# Substitutions in a minibinder against a collagen triple helix repeat-containing protein

This site posed a problem of mixed chemistry: a binder had to cover hydrophobic side chains, satisfy exposed backbone, and accommodate acidic and basic groups lying close together. The target was a collagen triple helix repeat-containing protein from Bacteroidota, possibly a single domain of it.

Target sequence: MKRLFNLILAINLIFLGSCSFNGQDGAPGPQGPRGPQGPAGQNGQDGQEAFVFEYVDLTFSSGNEYSLLLELPNDFEMLESDVVLVYFLYDYFEDEDLDLWRALPQTEFTDFGTLIYNYDFTRFDVNLFMDGNFDLNLLGARFTDNWIARVVVVPGQFTNSRATNPVDYKDYNAVIEYYNISEEHVVTVK

Starting 65-residue minibinder: MKPLTTREQFLSAARAVNAYLESLRDAIDASGDPPDDLVDEYDTVDDILEAMEAYYGLYYAGMDQ

Predicted structure:
């Protein structure tokens, strides 16, 4: 897990300008300005219709009560109409250079019991948390340590006005394709 | 005070192993450049917890889940 984690970060960094994430196929959707608190007029985001923030080294522990507050960058504020999606990196298939992203909430069945990774959000932040039907301090590091998350914020103007879900939000690759997101758009947050 | 049952004693041991794992994580984070032995012990203790979970599943989980 930890070595695979570091390899995923290094590979993504190396290939930011390469072909792996040119899945936009030259037909970008309308470039949506980010304007939760400000008027339209956001600088060129290359047809990007959503924002992606990546958080690394996410560790749940008894010390943080298995809850992590993710602050957005200081110059970014969500609107109440925005949709927030969260994905965990569950695996990396080195031979295929392929990340496995799973949408929260995620249920895990362990031999100690059932746990859930979940989130809630305000217009200022996103809170990740674990919950379960057993004492979470029975869990080993593979459940609690060094998670990578991607938070996708879809501005309300790009959410579906005629159908409930224009794309399967459980499928990260479908979401980034639909909203015109490439790896160069991903902002790593500290 | 009643003695712990075998299941309760096992879970108490698992929690103690988790507390040790968290102390190893804290030591790793405080180091900034942790020695290999410390990282190896962290990984080994995590493997021990995984084995304890599997054991619990084989011998206890059908009783209380």
């Amino acid at each position: 897990m930890k070595r695979l984690f570091n390899l995923i970060l290094a590979i993504n960094l190396i290939f930011l300008g390469s072909c792996s994430f040119n899945g936009q196929d030259g037909a970008p959707g309308p470039q949506g300005p980010r304007g939760p608190q400000g008027p339209a007029g956001q600088n060129g985001q290359d047809g990007q219709e959503a924002f992606v923030f990546e958080y690394v080294d996410l560790t749940f522990s008894s010390g943080n009560e298995y809850s992590l507050l993710l602050e957005l960058p200081n110059d970014f504020e969500m609107l109440e109409s925005d949709v927030v999606l969260v994905y965990f990196l569950y695996d990396y298939f080195e031979d295929e250079d392929l990340d496995l992203w799973r949408a929260l909430p995620q249920t895990e069945f362990t031999d100690f019991g059932t746990l859930i990774y979940n989130y809630d959000f305000t217009r200022f932040d996103v809170n990740l948390f674990m919950d379960g039907n057993f004492d979470l301090n029975l869990l080993g590091a593979r459940f609690t340590d060094n998670w990578i998350a991607r938070v996708v914020v879809v501005p309300g103007q790009f959410t579906n006005s005629r159908a409930t879900n224009p794309v399967d939000y459980k499928d990260y690759n479908a979401v980034i394709e639909y909203y015109n997101i490439s790896e160069e758009h991903v902002v790593t947050v500290k | 005070m009643k003695p712990l049952t075998t299941r309760e004693q096992f879970l108490s041991a698992a929690r103690a192993v988790n507390a040790y794992l968290e102390s190893l994580r804290d030591a790793i984070d405080a180091s900034g450049d942790p020695p290999d032995d410390l990282v190896d012990e962290y990984d080994t203790v995590d493997d021990i917890l995984e084995a304890m979970e599997a054991y619990y599943g084989l011998y206890y989980a059908g009783m209380d889940q």

All structures and outcomes here were computed, and none was measured in an assay.

The starting binder met the site with two helices. The first ran from the target's Phe112 and Leu138 toward its Ser62 and Asp145, while the second faced the target's Ala141, Arg142 and Asp111. Each variant was compared with its parent, the best design up to that point.

## Serine 12 to alanine and arginine 15 to glutamate

Predicted affinity after changing serine 12 to alanine and arginine 15 to glutamate was far lower. In the parent's first helix, Ser12 had no steady contact, whereas Arg15 formed a salt bridge with the target's Asp135 and packed against its Asn137 and Leu138. The variant could not be placed reliably. Repulsion between glutamate and Asp135 was a plausible cause, although the substitutions were not separated.

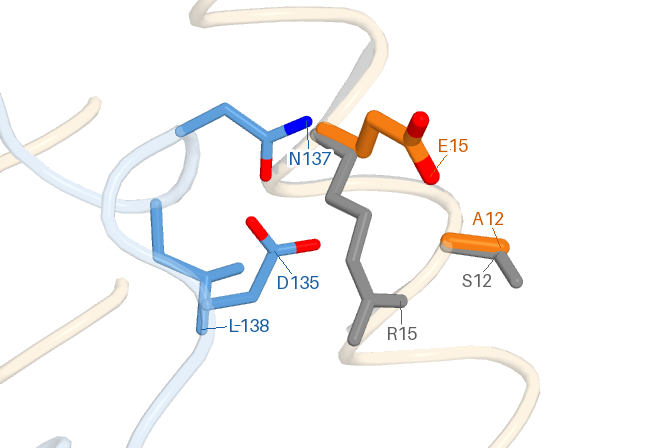
Arginine 15 to glutamate and serine 12 to alanine, overlaid on the parent's pose, with old side chains gray, new ones orange and the target's Asp135, Asn137 and Leu138 blue. Dashes in these pictures mark polar contacts in a single prediction; the discussion ignores those that don't recur across predictions.

## Glutamate 22 to aspartate and glutamate 53 to histidine

With glutamate 22 changed to aspartate and glutamate 53 to histidine, binding was expected to go down. Glu22, on the first helix, had hydrogen-bonded to the side chain and backbone of the target's Ser62. Glu53, on the second, had paired with the target's Arg142, packed against Phe112 and hydrogen-bonded to the backbone of Asp111, despite their like charges. No dependable pose emerged. Aspartate's shorter reach or histidine's lack of negative charge could each have been responsible.

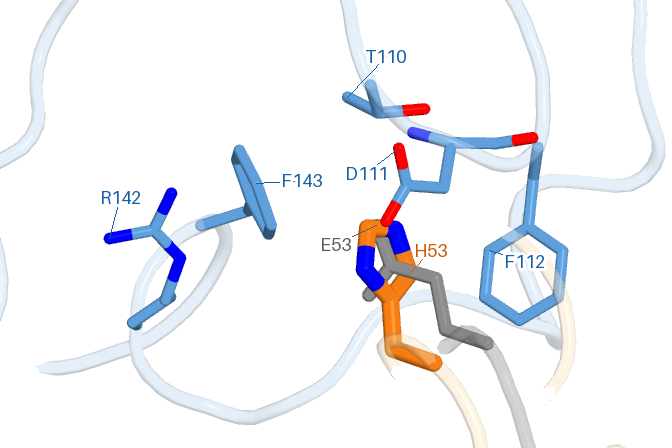
Glutamate 53 to histidine, with the target's Asp111, Phe112 and Arg142.

## Arginine 15 to aspartate

Changing arginine 15 to aspartate gave a binder predicted to be far poorer than the parent. Its placement was uncertain, but this single substitution showed that the position mattered on its own. A short acid could neither pair with the target's Asp135 nor, presumably, reproduce arginine's packing along Asn137 and Leu138.

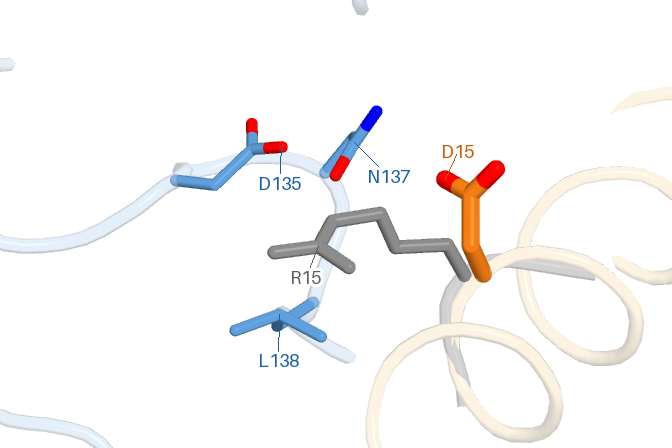
Arginine 15 to aspartate, overlaid on the parent's pose beside the target's Asp135, Asn137 and Leu138.

## Alanine 14 to valine and arginine 15 to glutamate

The variant with alanine 14 to valine and arginine 15 to glutamate lost much of the parent's modelled binding strength. Ala14, in the first helix, had only grazed the target's Phe112 and Leu138. Again no trustworthy pose was found. Every variant with an acid at binder position 15 had now fared badly, which pointed to the charge reversal beside the target's Asp135.

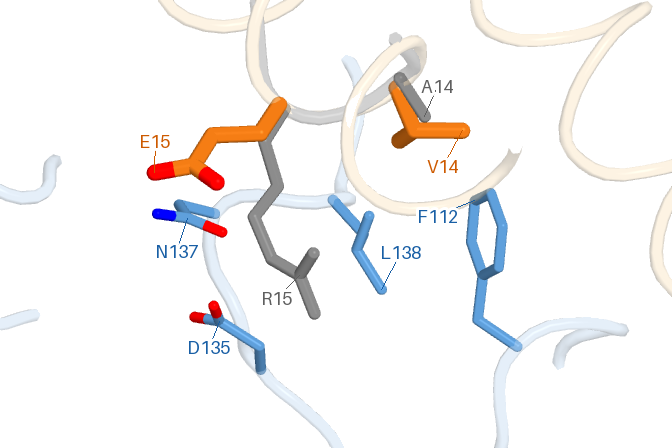
Arginine 15 to glutamate and alanine 14 to valine, overlaid on the parent's pose with the target's Phe112, Asp135 and Leu138.

## Leucine 49 to serine

Computed affinity following leucine 49 to serine turned out far higher. Leu49, on the second helix, had packed against the target's Gly140, whereas serine only brushed the stretch from Leu138 to Gly140. The binder shifted, and its Arg15 gained a hydrogen bond to the target's Asn137. Its Asn18, already bonded to the backbone of the target's Asn137 and Leu139, added a bond to the backbone of Leu138 while losing its packing on Asn137.

Removing leucine's bulk may have let the first helix settle into better hydrogen-bonding geometry. This variant became the parent.

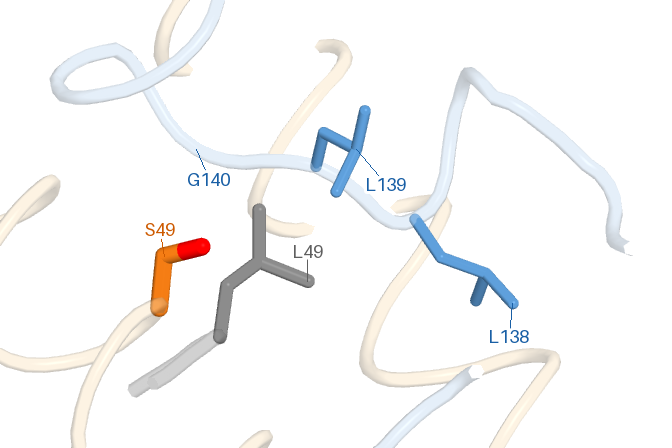
Leucine 49 to serine, beside the target's Leu138, Leu139 and Gly140.

## Threonine 44 to arginine

When threonine 44 was changed to arginine, predicted binding went down. Neither side chain at this second-helix position touched the target steadily. The pose nevertheless moved, costing the binder its Arg15 hydrogen bond to the target's Asn137, its Leu21 packing on Gly140 and its Tyr42 packing on Ala141. The contacts did not explain the movement, and the parent was kept.

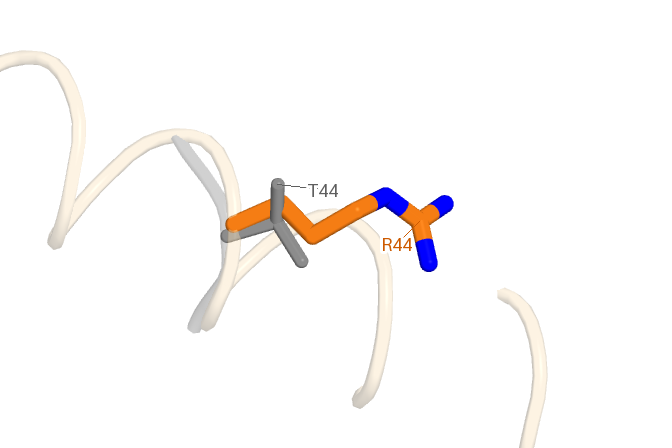
Threonine 44 to arginine, with the parent overlaid on the new pose and no target residue near enough to draw.

## Arginine 25 to glutamine and aspartate 46 to asparagine

Arginine 25 to glutamine together with aspartate 46 to asparagine likely made a poorer binder than the parent. Arg25, on the first helix, had packed on the target's Thr59 and formed a salt bridge with Asp145; glutamine merely rested against Asp145. Asp46, on the second helix, had packed on the target's Ala141 and hydrogen-bonded to its backbone; asparagine hardly reached it.

The binder's Leu21, Tyr42 and Glu50 also lost packing as the pose shifted. Neutral amides appeared to be weaker anchors here, though the loss could not be assigned to either substitution.

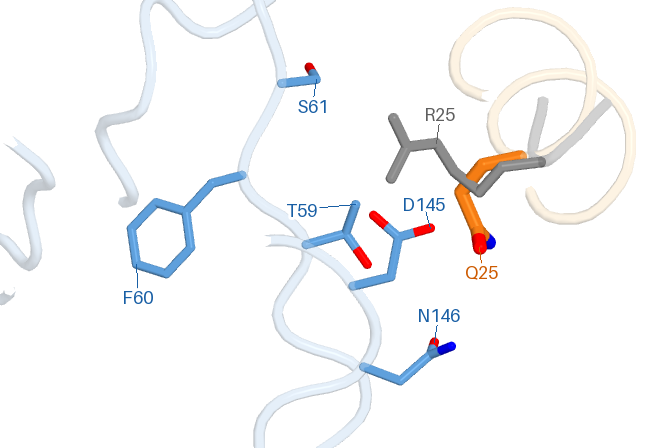
Arginine 25 to glutamine, with the target's Thr59, Asp145 and Asn146.

## Serine 49 to alanine

The modelled interaction of the serine 49 to alanine variant lost strength against the parent. Serine had lightly touched the target's Leu138, Leu139 and Gly140, while alanine, in a shifted pose, grazed only Gly140. Small size alone therefore did not account for serine's advantage. Its hydroxyl may have suited the polar backbone nearby, although no hydrogen bond from it to the target was seen. Ser49 stayed.

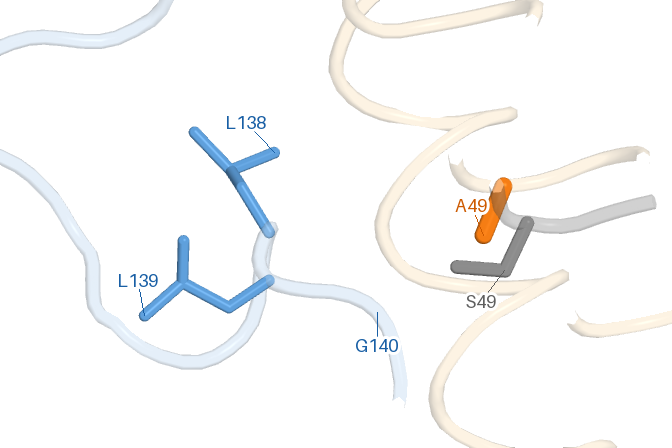
Serine 49 to alanine, beside the target's Leu138, Leu139 and Gly140.

## Alanine 14 to valine

Predicted affinity after alanine 14 to valine was about unchanged. Valine packed against the target's Phe112 and Leu138, where alanine had just brushed Leu138. However, the pose shifted, and the binder's Leu21 lost its packing on the target's Gly140, as did Tyr42 and Asp46 on Ala141. The hydrophobic gain seemed to be offset by these losses, and the parent was retained.

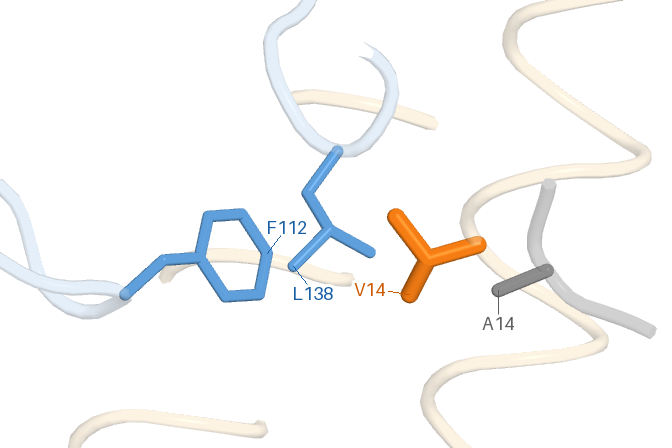
Alanine 14 to valine, with the target's Phe112 and Leu138.

## Aspartate 43 to tyrosine and aspartate 47 to glycine

With aspartate 43 changed to tyrosine and aspartate 47 to glycine, computed binding went up. Neither second-helix position had a steady target contact before or after, so direct contacts offered no explanation. The pose shifted, and removing negative charge may have helped against a largely acidic target, but that remained conjecture. Both substitutions were carried forward.

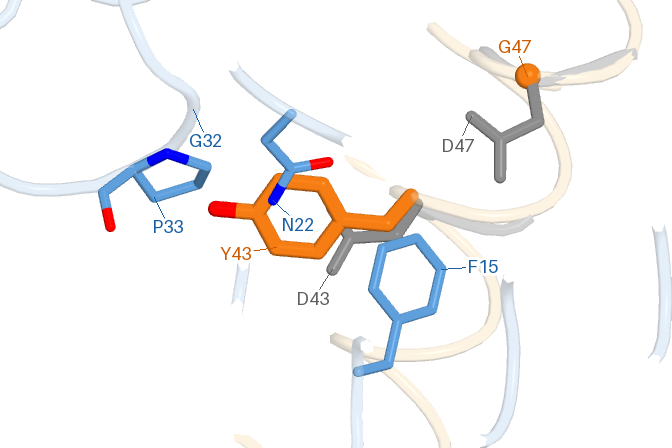
Aspartate 43 to tyrosine and aspartate 47 to glycine, with the parent overlaid on the new pose and the target's Phe15, Asn22, Gly32 and Pro33 drawn.

## Glutamate 53 to lysine

Glutamate 53 to lysine yielded what was likely a far poorer binder than the parent. Glu53 had bridged to the target's Arg142, bonded to the Asp111 backbone and packed against Asp111, Phe112 and Phe143. Lysine might have seemed a natural partner for Asp111, yet the variant had no reliable pose. The salt bridge and backbone bond apparently mattered more than relieving the repulsion between the acids.

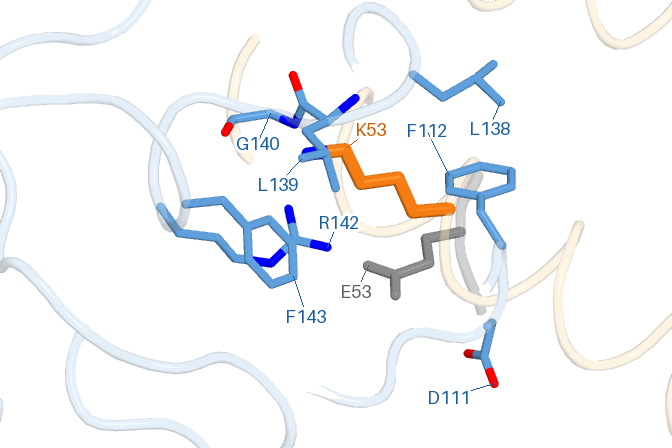
Glutamate 53 to lysine, overlaid on the parent's pose among the target's Asp111, Phe112, Arg142 and Phe143.

## Tyrosine 43 to phenylalanine and aspartate 46 to serine

The variant combining tyrosine 43 to phenylalanine with aspartate 46 to serine lost a great deal of predicted strength. Tyr43 had made no steady contact, while Asp46 in this parent both held the target's Ala141 and formed a salt bridge with Arg142. The complex could not be modelled with confidence. Losing the carboxylate was the likelier cause, consistent with the earlier asparagine variant, though position 46 was never changed alone.

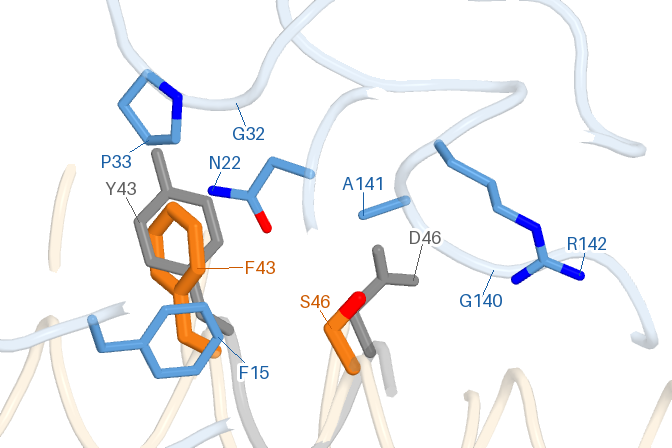
Tyrosine 43 to phenylalanine and aspartate 46 to serine, overlaid on the parent's pose, with target residues including Gly140, Ala141 and Arg142.

## Glutamate 53 to alanine and tyrosine 56 to arginine

Modelled affinity following glutamate 53 to alanine and tyrosine 56 to arginine was far lower. Alanine removed the acid that paired with the target's Arg142, and arginine replaced a second-helix aromatic ring that had packed on the target's Asp111 and Phe112. No convincing pose remained. The result fitted a need for Glu53 but left the separate contribution of Tyr56 unknown.

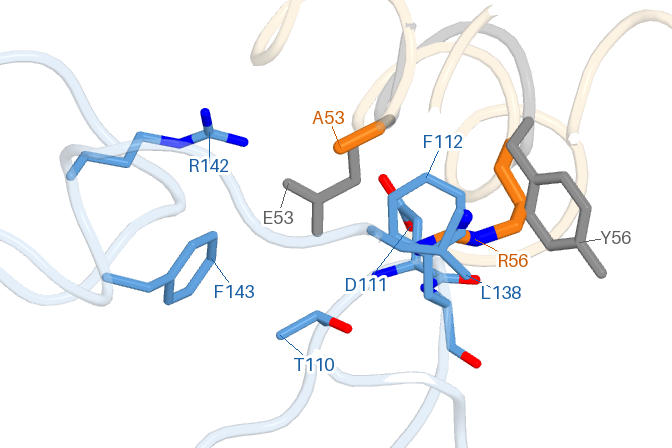
Glutamate 53 to alanine and tyrosine 56 to arginine, overlaid on the parent's pose near the target's Asp111, Phe112 and Arg142.

## Arginine 15 to lysine

When arginine 15 was changed to lysine, predicted binding stayed roughly flat. Lysine kept the salt bridge to the target's Asp135 and the packing on Asn137 and Leu138, but lacked the hydrogen bond to Asn137. Set against the acidic replacements, this suggested that a long, positive side chain was what the position required. The parent kept its arginine.

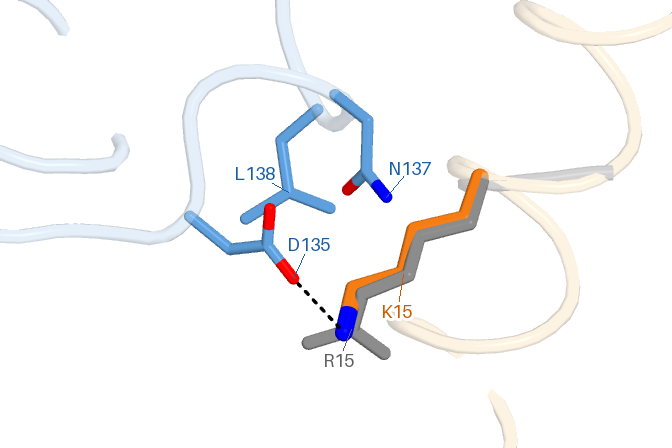
Arginine 15 to lysine, with the target's Asp135, Asn137 and Leu138.

## Alanine 14 to valine and leucine 21 to arginine

Alanine 14 to valine with leucine 21 to arginine likely made a better binder than the parent. Valine packed on the target's Leu138, which alanine had only grazed. Arg21, on the first helix, preserved leucine's packing against the target's Gly140 and Ala141, and added a hydrogen bond to the Leu139 backbone and a salt bridge with Asp145.

As the pose shifted, the binder's Arg25 gained hydrogen bonds to the target's Thr59 and Asn146. Its Tyr42 and Glu50 lost packing, and its Glu53 lost the bond to the target's Asp111 backbone. Valine alone had made little difference in an earlier parent, so arginine was the more plausible contributor, but it was not tested separately. Both substitutions were kept.

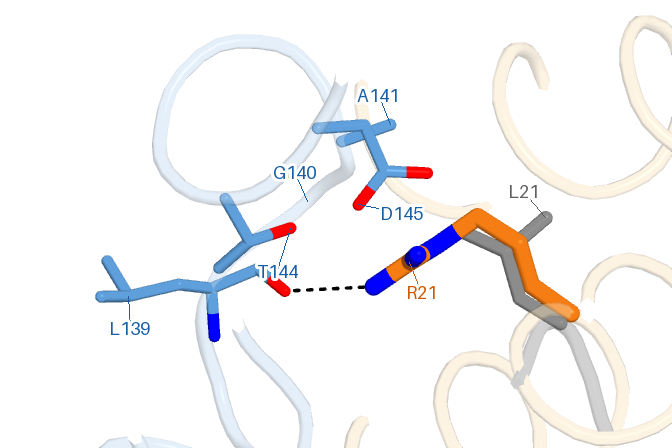
Leucine 21 to arginine, with the parent overlaid on the new pose beside the target's Leu139, Gly140, Ala141 and Asp145.

## The resulting design

The best design carried Val14, Arg21, Tyr43, Gly47 and Ser49. It had a confidently modelled interface and was predicted to bind far better than the starting binder.

Final sequence: MKPLTTREQFLSAVRAVNAYRESLRDAIDASGDPPDDLVDEYYTVDGISEAMEAYYGLYYAGMDQ

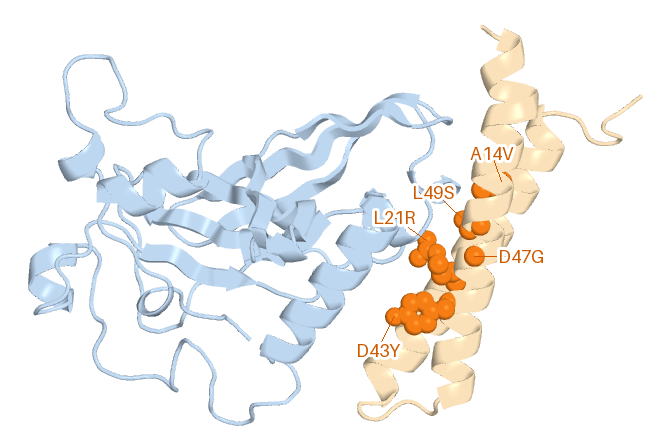
The final complex, with the target pale blue, the binder pale orange and side chains that differ from the start as orange spheres.

## What the predictions favored at this site

The predictions favored charges matched to each part of the target. Binder position 15 needed arginine or lysine facing the target's Asp135, and position 53 did best with glutamate facing its Arg142. Arginines at 21 and 25 beside the target's Asp145, and aspartate at 46 against its Ala141 backbone, were also favored, though that evidence came from paired substitutions.

Near the target's Leu138 to Gly140, binder position 49 preferred serine to either leucine or alanine. In the final model, the binder's Asn18, Glu22 and Tyr42 supplied hydrogen bonds, while Leu11, Val14 and Tyr56 covered the hydrophobic patch at the target's Phe112 and Leu138. Of these, only Val14 was tested alone, with no clear gain.

The predictions argued most strongly against an acid at binder position 15 or lysine at 53, and also disfavored arginine at 44 and variants lacking the carboxylate at 46. Even positions without steady target contacts could shift the modelled pose and alter the outcome.